Interviewer: The target is 60S ribosomal protein L37, from a viral metagenome: MATHTKRRKSVTRGWRKQAPGKHQRTTMRKRCGKKCFLGAKGRFPICKKQTCKVDKRGVYAAFIRARQWGHSAIAKKAKKTLRKIRSMTQKRQ

The starting binder is a nanobody: QLQLVESGGGLVQAGGSMRLSCAASRNTDNYPMGWHRQAPGKQRELVAKIHGTETTYADSVKGRFTISRDNTKNTVYLQMNSLKVEDTAVYYCAALSLFTQPDYWGQGTQVTVSS

Backbone model:
Amino acid sequence: MATHTKRRKSVTRGWRKQAPGKHQRTTMRKRCGKKCFLGAKGRFPICKKQTCKVDKRGVYAAFIRARQWGHSAIAKKAKKTLRKIRSMTQKRQ
Amino acid sequence: QLQLVESGGGLVQAGGSMRLSCAASRNTDNYPMGWHRQAPGKQRELVAKIHGTETTYADSVKGRFTISRDNTKNTVYLQMNSLKVEDTAVYYCAALSLFTQPDYWGQGTQVTVSS
């Protein structure tokens, strides 16, 4: 638990405040589609609340939770998404 | 808002059995519930998961451990049979959060398997 907590503190800082709540996820599922959720039924959100914008902190949080719960496919999707975000950031630099 | 309290841990001889209980402060029918464990020096690992009628087990415990749920008591159980020394760990009950993050975790209960 401590190691996981430290990791969330470092790479997911601020995500808890930006993650969508119940009503926001319902709206976002309709508006943004599956791009904002790595799991079914609005589980494992990765977009900032009230947007369709993928947030790397959310993707990393989803990766950690997916690994903890044995969701290998979701963890793999999260890892792919993180690599894609890093590639886009490096391309612009 | 959801509180989880584990009980039933302790010392047991290898080959023995033990049942862990996880009491929830309210109904958990809509939550995937799970037991996780963390041995000294190791990362926390999922042991068993229940969601509705579907169950999933780590390979290391298949055939020996059984997760079950009693909805009338808001309680999830882990029946552990044929215990081995390598099952020694702190066992945590957890609920996968649907609406908020982080997920819900209990305080943990120590299980020690002696040879």
């Amino acid at each position: 638990m401590a190691t996981h907590t430290k990791r969330r503190k470092s790479v997911t800082r601020g995500w808890r405040k930006q993650a969508p709540g119940k009503h926001q996820r319902t709206t976002m599922r309709k508006r943004c589609g599956k791009k904002c959720f790595l799991g079914a039924k609005g589980r494992f959100p990765i977009c900032k609340k009230q947007t369709c914008k993928v947030d790397k902190r959310g993707v990393y949080a989803a990766f950690i939770r997916a690994r903890q719960w044995g969701h290998s496919a979701i963890a793999k999707k999260a890892k792919k998404t993180l690599r894609k975000i890093r590639s886009m950031t490096q391309k612009r630099q | 808002q959801l509180q989880l309290v584990e009980s039933g841990g302790g010392l047991v001889q290898a080959g023995g059995s033990m049942r862990l209980s996880c009491a929830a402060s309210r109904n958990t029918d809509n939550y995937p519930m799970g037991w996780h464990r963390q041995a000294p020096g190791k990362q926390r690992e999922l042991v068993a998961k229940i969601h509705g009628t579907e169950t999933t087990y780590a390979d290391s415990v298949k055939g020996r451990f059984t997760i079950s749920r009693d909805n009338t008591k808001n309680t999830v159980y882990l029946q552990m049979n044929s215990l081995k020394v390598e099952d020694t760990a702190v066992y945590y009950c957890a609920a996968l959060s649907l609406f908020t993050q982080p997920d819900y975790w209990g305080q943990g209960t120590q299980v020690t398997v002696s040879s």

What does the site look like?

Designer: The target's helices contribute Arg16, Arg25, Ala61, Ala62, Arg65, Gln68 and Trp69, and its loops add Gly42, Arg43, Phe44, Pro45, Gly70 and His71. Numbering runs sequentially along each chain, without an antibody scheme. Nothing here is measured; every structure and outcome is a computed prediction.

Interviewer: Would you expect the first step, P32L, L98M and Q101L, to help this binder engage the target?

Designer: Yes, it should help. The starting design has no reliable placement, whereas this one settles on the site. In CDR1, Leu32 rests against target Trp69. In CDR3, Met98 lies against target Arg25 and Leu101 grazes target Arg65. Added nonpolar contact may be the reason, though no substitution can be credited alone. This becomes the running best.

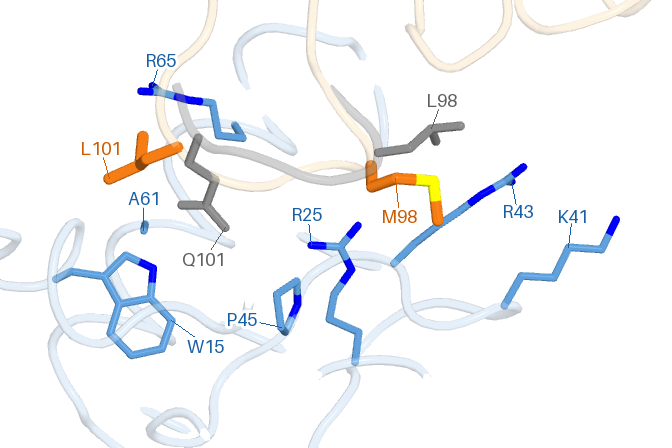
Q101L and L98M near target Arg25, Arg43 and Arg65, with old side chains gray, new ones orange and target residues blue. Throughout, dashed lines are the polar contacts of just the one model drawn; a bond that most other predictions lack is treated as absent in the text.

Interviewer: Does the variant with L32I and F99L bind less well than the running best?

Designer: Yes, far less well, by prediction. Binder Leu32 had lain against target Trp69, and CDR3's Phe99 against target Arg43 and Phe44. Both replacements stay hydrophobic, yet no dependable pose remains. Shape may matter, but I cannot say at which position. Neither is kept.

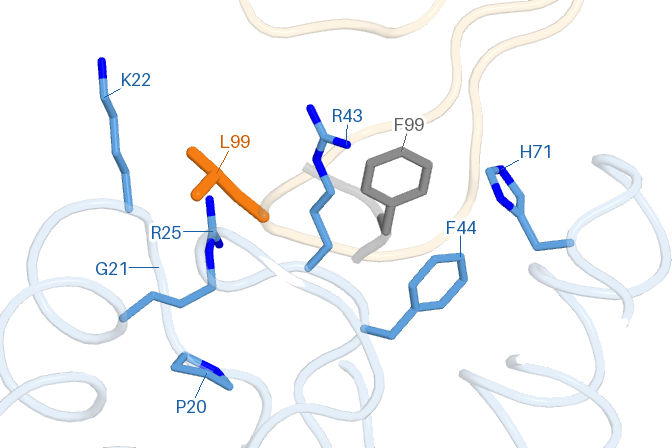
F99L laid onto the earlier pose, near target Arg25, Arg43 and Phe44.

Interviewer: How does the combination of N30E, A95V and F99L compare with the running best in affinity?

Designer: It is predicted to fall short. Previously, binder Asn30 in CDR1 brushed target Lys22, Ala95 in CDR3 brushed target Trp69, and Phe99 met target Arg43 and Phe44. Now the placement is uncertain, leaving no contacts to explain the loss. F99L again comes with other changes, so it cannot take the blame alone. All are dropped.

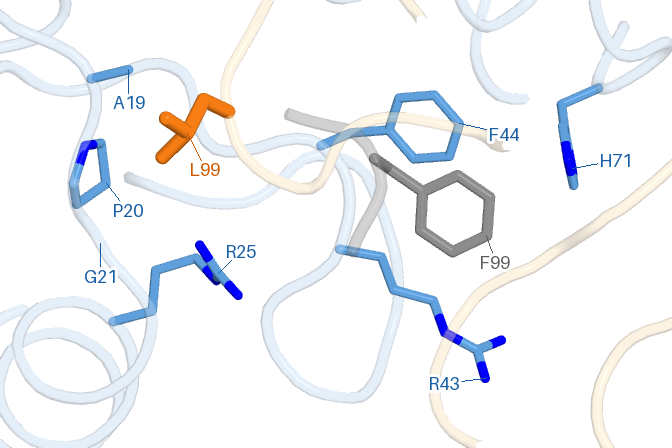
F99L superimposed on the earlier pose, with target Pro20, Arg43 and Phe44.

Interviewer: Would you expect F99G to help?

Designer: Yes, it should. Glycine gives up the ring's contacts with target Arg43 and Phe44 and makes no lasting ones itself, but binder Met98 now leans on Arg43. I infer that a flexible residue with no side chain lets the loop seat its neighbour better. F99G is carried forward.

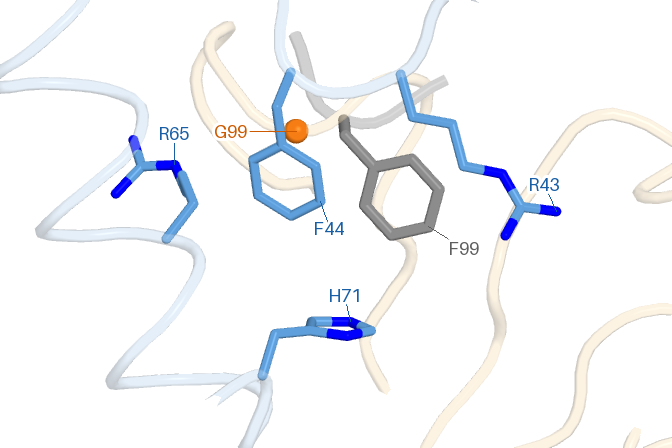
F99G with target Arg43, Phe44, Arg65 and His71.

Interviewer: Does the G99A variant bind less well than the running best?

Designer: Yes, less well in the prediction. Alanine adds glancing contacts with target Pro20, Arg25 and Pro45, and binder Leu101 gains one with target Arg16. Touching more of the target does not pay here, perhaps because the loop prefers glycine's backbone freedom. Gly99 stays.

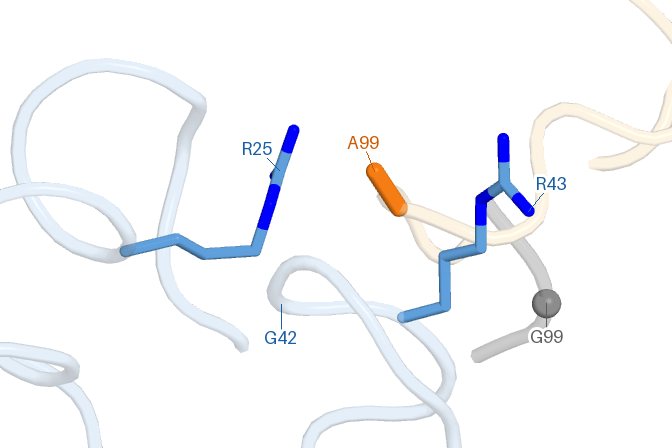
G99A near target Arg25, Gly42 and Arg43, with the old binder laid onto the new pose.

Interviewer: How does affinity compare after A94V, L96Y and D103T, all in CDR3?

Designer: The computed affinity falls far short of the running best. Binder Ala94 and Leu96 had bordered target Trp69, Leu96 also met target Arg65, and Asp103 formed a salt bridge with that arginine. The variant finds no convincing pose. Crowding at the tryptophan or the lost charge pair could each contribute, and the set is discarded.

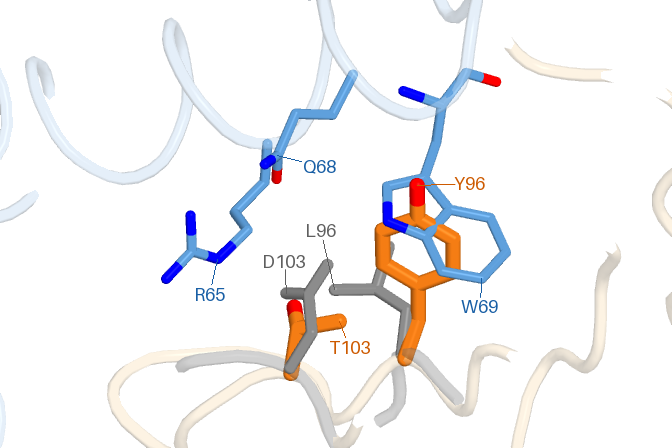
L96Y and D103T laid onto the earlier pose, beside target Arg65, Gln68 and Trp69.

Interviewer: Should D103K by itself help the binder engage?

Designer: No, it should hinder engagement severely. Binder Asp103 lay against target Arg65 and paired with its charge; with lysine, the binder cannot be placed reliably. Putting a positive charge beside an arginine plausibly turns attraction into repulsion. The running best is unchanged.

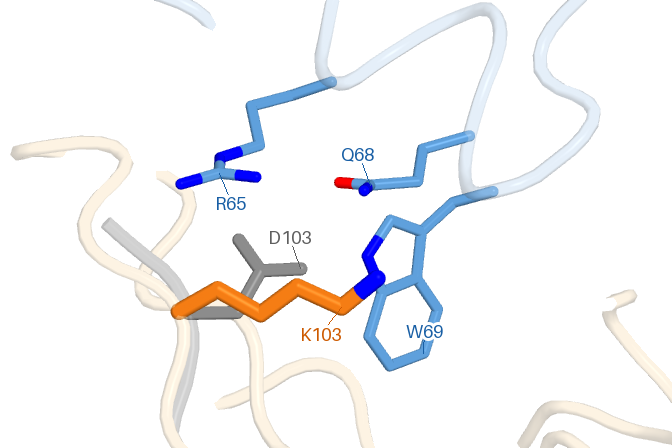
D103K with target Arg65, Gln68 and Trp69.

Interviewer: Does H51K, in CDR2, make it bind less well?

Designer: Yes, weaker binding is predicted. Binder His51 rested against target Arg43 and hydrogen-bonded to it, while lysine simply brings a like charge close. Binder Pro102 also loses its contact with target Arg16. Repulsion is a reasonable inference on so basic a surface, and His51 is retained.

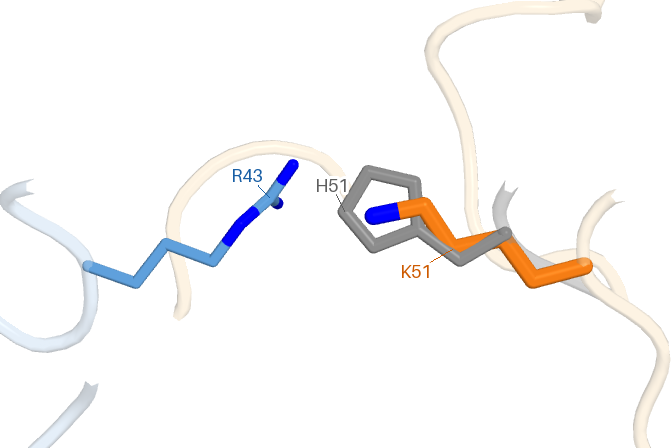
H51K beside target Arg43.

Interviewer: I would like to know how the P102D variant compares in affinity.

Designer: It is predicted to outperform the running best. This CDR3 proline only leaned on target Arg16; aspartate keeps that contact and adds a salt bridge. The pose shifts, and binder Leu101 comes to lie against target Arg65. The charge pair probably helps, perhaps along with the repositioning. P102D is kept.

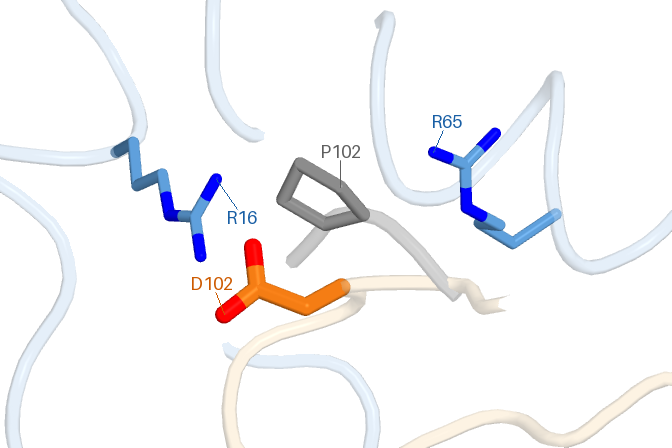
P102D with target Arg16 and Arg65.

Interviewer: Would you expect S97N with D103V to help?

Designer: Yes, the pair should help. Position 97 in CDR3 has no persistent target contact before or after. Binder Val103 still sits against target Arg65 but gives up aspartate's salt bridge, so the contacts do not readily explain the gain. Valine may suit the nonpolar stretch of arginine's side chain, or asparagine may influence the loop. Both join the running best.

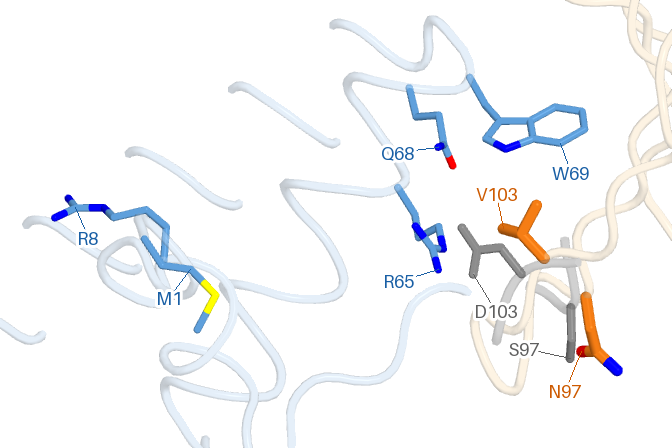
D103V and S97N with target Arg65, Gln68 and Trp69.

Interviewer: Does the K49T variant bind less well?

Designer: Yes, far less well, as modelled. Lys49 in CDR2 lies along target Trp69 and hydrogen-bonds to its backbone. Threonine keeps the contact but loses the bond, presumably for lack of reach. The binder shifts and its Met98 no longer rests on target Phe44. Target Arg43 gains a hydrogen bond from binder His51 and a salt bridge from binder Glu54, but these evidently do not compensate. Lys49 stays.

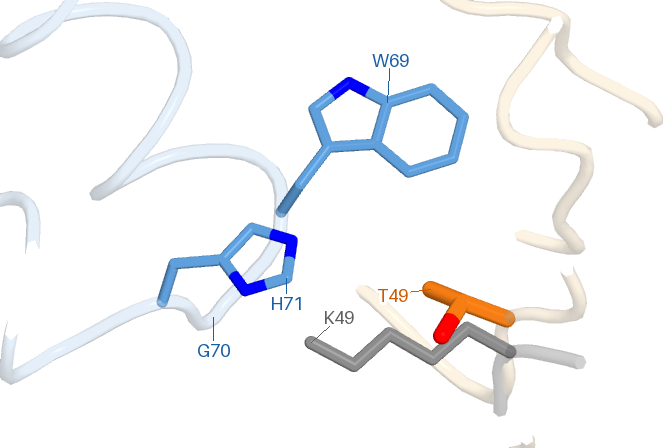
K49T near target Trp69, Gly70 and His71.

Interviewer: How does V103E compare with the running best in affinity?

Designer: It falls short in the prediction. Like valine, glutamate lies against target Arg65, and it adds a salt bridge there and hydrogen bonds to target Gln68 and Trp69. Those contacts do not explain a loss. Stripping water from a flexible, charged side chain and holding it still may cost more than the bonds return. Val103 remains.

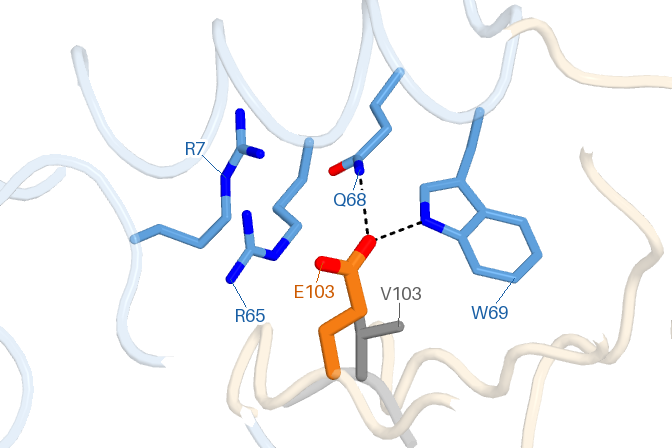
V103E with target Arg7, Arg65, Gln68 and Trp69.

Interviewer: Would L32R with L101N be expected to help engagement?

Designer: No, it should hinder it greatly. Binder Leu101 now nestles among target Phe44, Ala61, Ala62 and Arg65. Asparagine retains only the Phe44 contact and the backbone hydrogen bond to Arg65. Binder Arg32 stays on target Trp69 and adds a hydrogen bond to target His71, while binder Val103 reaches Trp69. I suspect a polar amide suits leucine's largely nonpolar niche poorly, but the substitutions are not separated. Both are rejected.

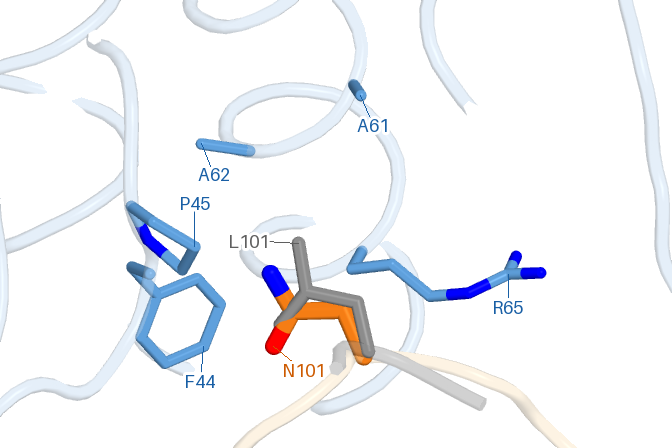
L101N among target Phe44, Pro45, Ala61, Ala62 and Arg65.

Interviewer: Does G34L, in CDR1, leave it binding less well?

Designer: Yes, predicted binding is far weaker. Binder Gly34 only skims target Trp69, and with leucine there is no trustworthy pose. A light contact need not mean an empty pocket: leucine probably takes space that the tryptophan or neighbouring binder residues need. Glycine is retained.

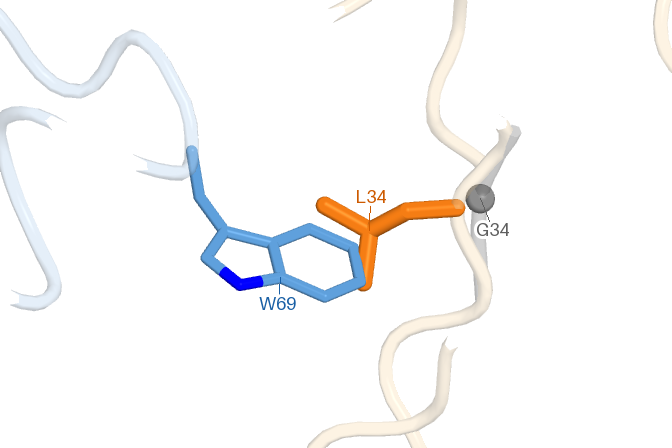
G34L laid onto the earlier pose, beside target Trp69.

Interviewer: How does a variant with M98L, G99D and V103I compare in affinity?

Designer: It is expected to fall far short of the running best. Binder Met98 lay across target Arg43 and Phe44, with a hydrogen bond between its backbone and Phe44's; leucine merely grazes Arg43. Binder Asp99 forms a salt bridge with target Arg25, which glycine only brushed, and Ile103 adds target Trp69 to valine's Arg65 contact. The pose moves, and binder Leu101 loses target Ala61. The new contacts may come at the expense of the loop's seating. None of these is kept.

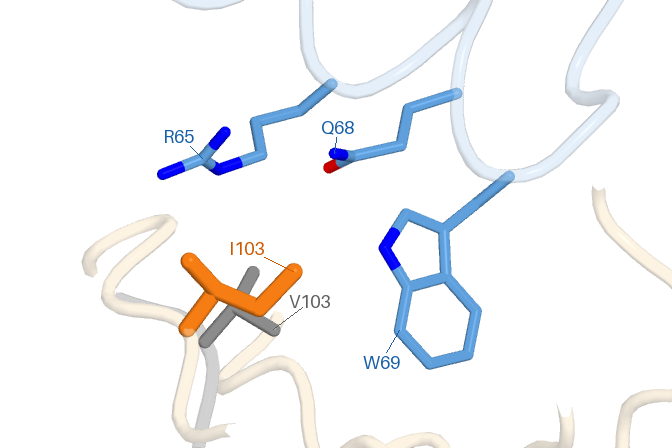
V103I with target Arg65, Gln68 and Trp69.

Interviewer: Would you expect G34V, L96F and L101V to help?

Designer: No, they should hinder engagement badly, and no clear pose emerges. The substitutions enlarge binder Gly34 and Leu96, both next to target Trp69, and shorten Leu101, which reached target Phe44, Ala61, Ala62 and Arg65. The variant may be overfilled in one place and underfilled in another. The running best stands.

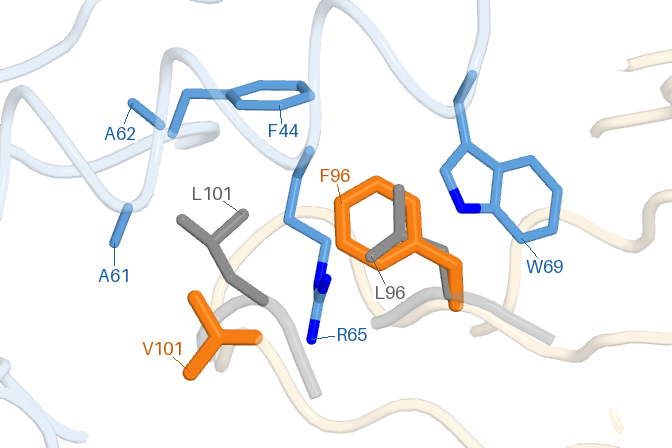
L101V and L96F laid onto the earlier pose, near target Phe44, Ala61, Arg65 and Trp69.

Interviewer: Does the variant with G34T and K49R bind less well?

Designer: Yes, far less well, according to the prediction. Binder Thr34 presses on target Trp69 and hydrogen-bonds to it, where glycine hardly touched. Arg49, however, trades lysine's hold on Trp69 for a contact with target Gly70. Binder Asp29 and Asn30 gain hydrogen bonds to target Arg43, and Leu32 meets target His71, but binder Leu46 loses Trp69 and Leu101 loses target Ala62. Either substitution could disturb the fit around the tryptophan, and neither is adopted.

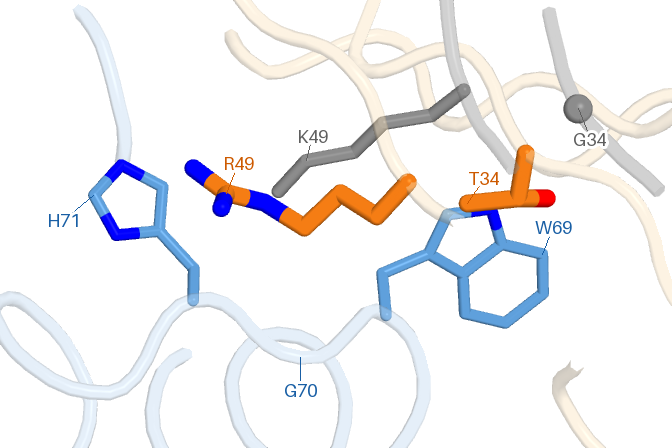
K49R and G34T near target Trp69, Gly70 and His71.

Interviewer: Which design is best overall?

Designer: The one carrying P32L, S97N, L98M, F99G, Q101L, P102D and D103V. It is predicted to bind far better than the start, with a confidently modelled interface. Its sequence is: QLQLVESGGGLVQAGGSMRLSCAASRNTDNYLMGWHRQAPGKQRELVAKIHGTETTYADSVKGRFTISRDNTKNTVYLQMNSLKVEDTAVYYCAALNMGTLDVYWGQGTQVTVSS

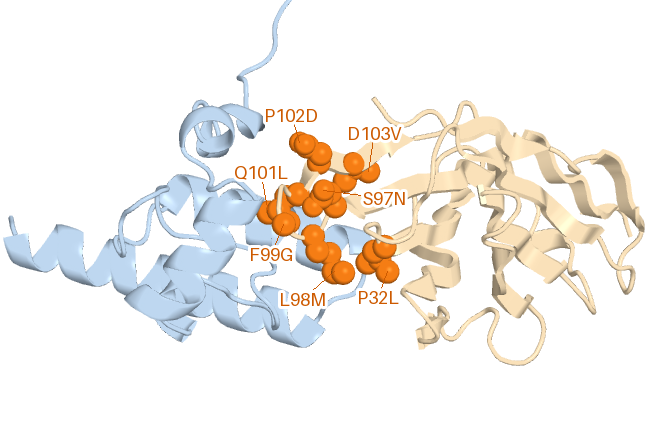
The whole final complex, with the target pale blue, the binder pale orange and side chains that differ from the start as orange spheres.

Interviewer: So what does this target want from a binder?

Designer: The predictions favor a snug, mostly nonpolar enclosure for target Trp69, built from binder Leu32, Ala94 and Leu96, with His36 and Leu46 from the framework. Binder Lys49 reaches that tryptophan's backbone, and Gly34 appears to leave it room.

Along CDR3, they favor methionine at 98 against target Arg43 and Phe44, glycine at 99, and leucine at 101 among target Phe44, Ala61, Ala62 and Arg65. An aspartate at 102 suits target Arg16, whereas at 103, beside target Arg65, valine does better than glutamate.

They argue against lysine at binder positions 51 and 103, next to target arginines, against bulk at 34, and against shortening Lys49. Aromatic residues at 96 and smaller or polar ones at 101 also look risky, though those appear only in combinations. Even on this basic target, an extra salt bridge or hydrogen bond does not guarantee better predicted binding, so preserve the close fit first.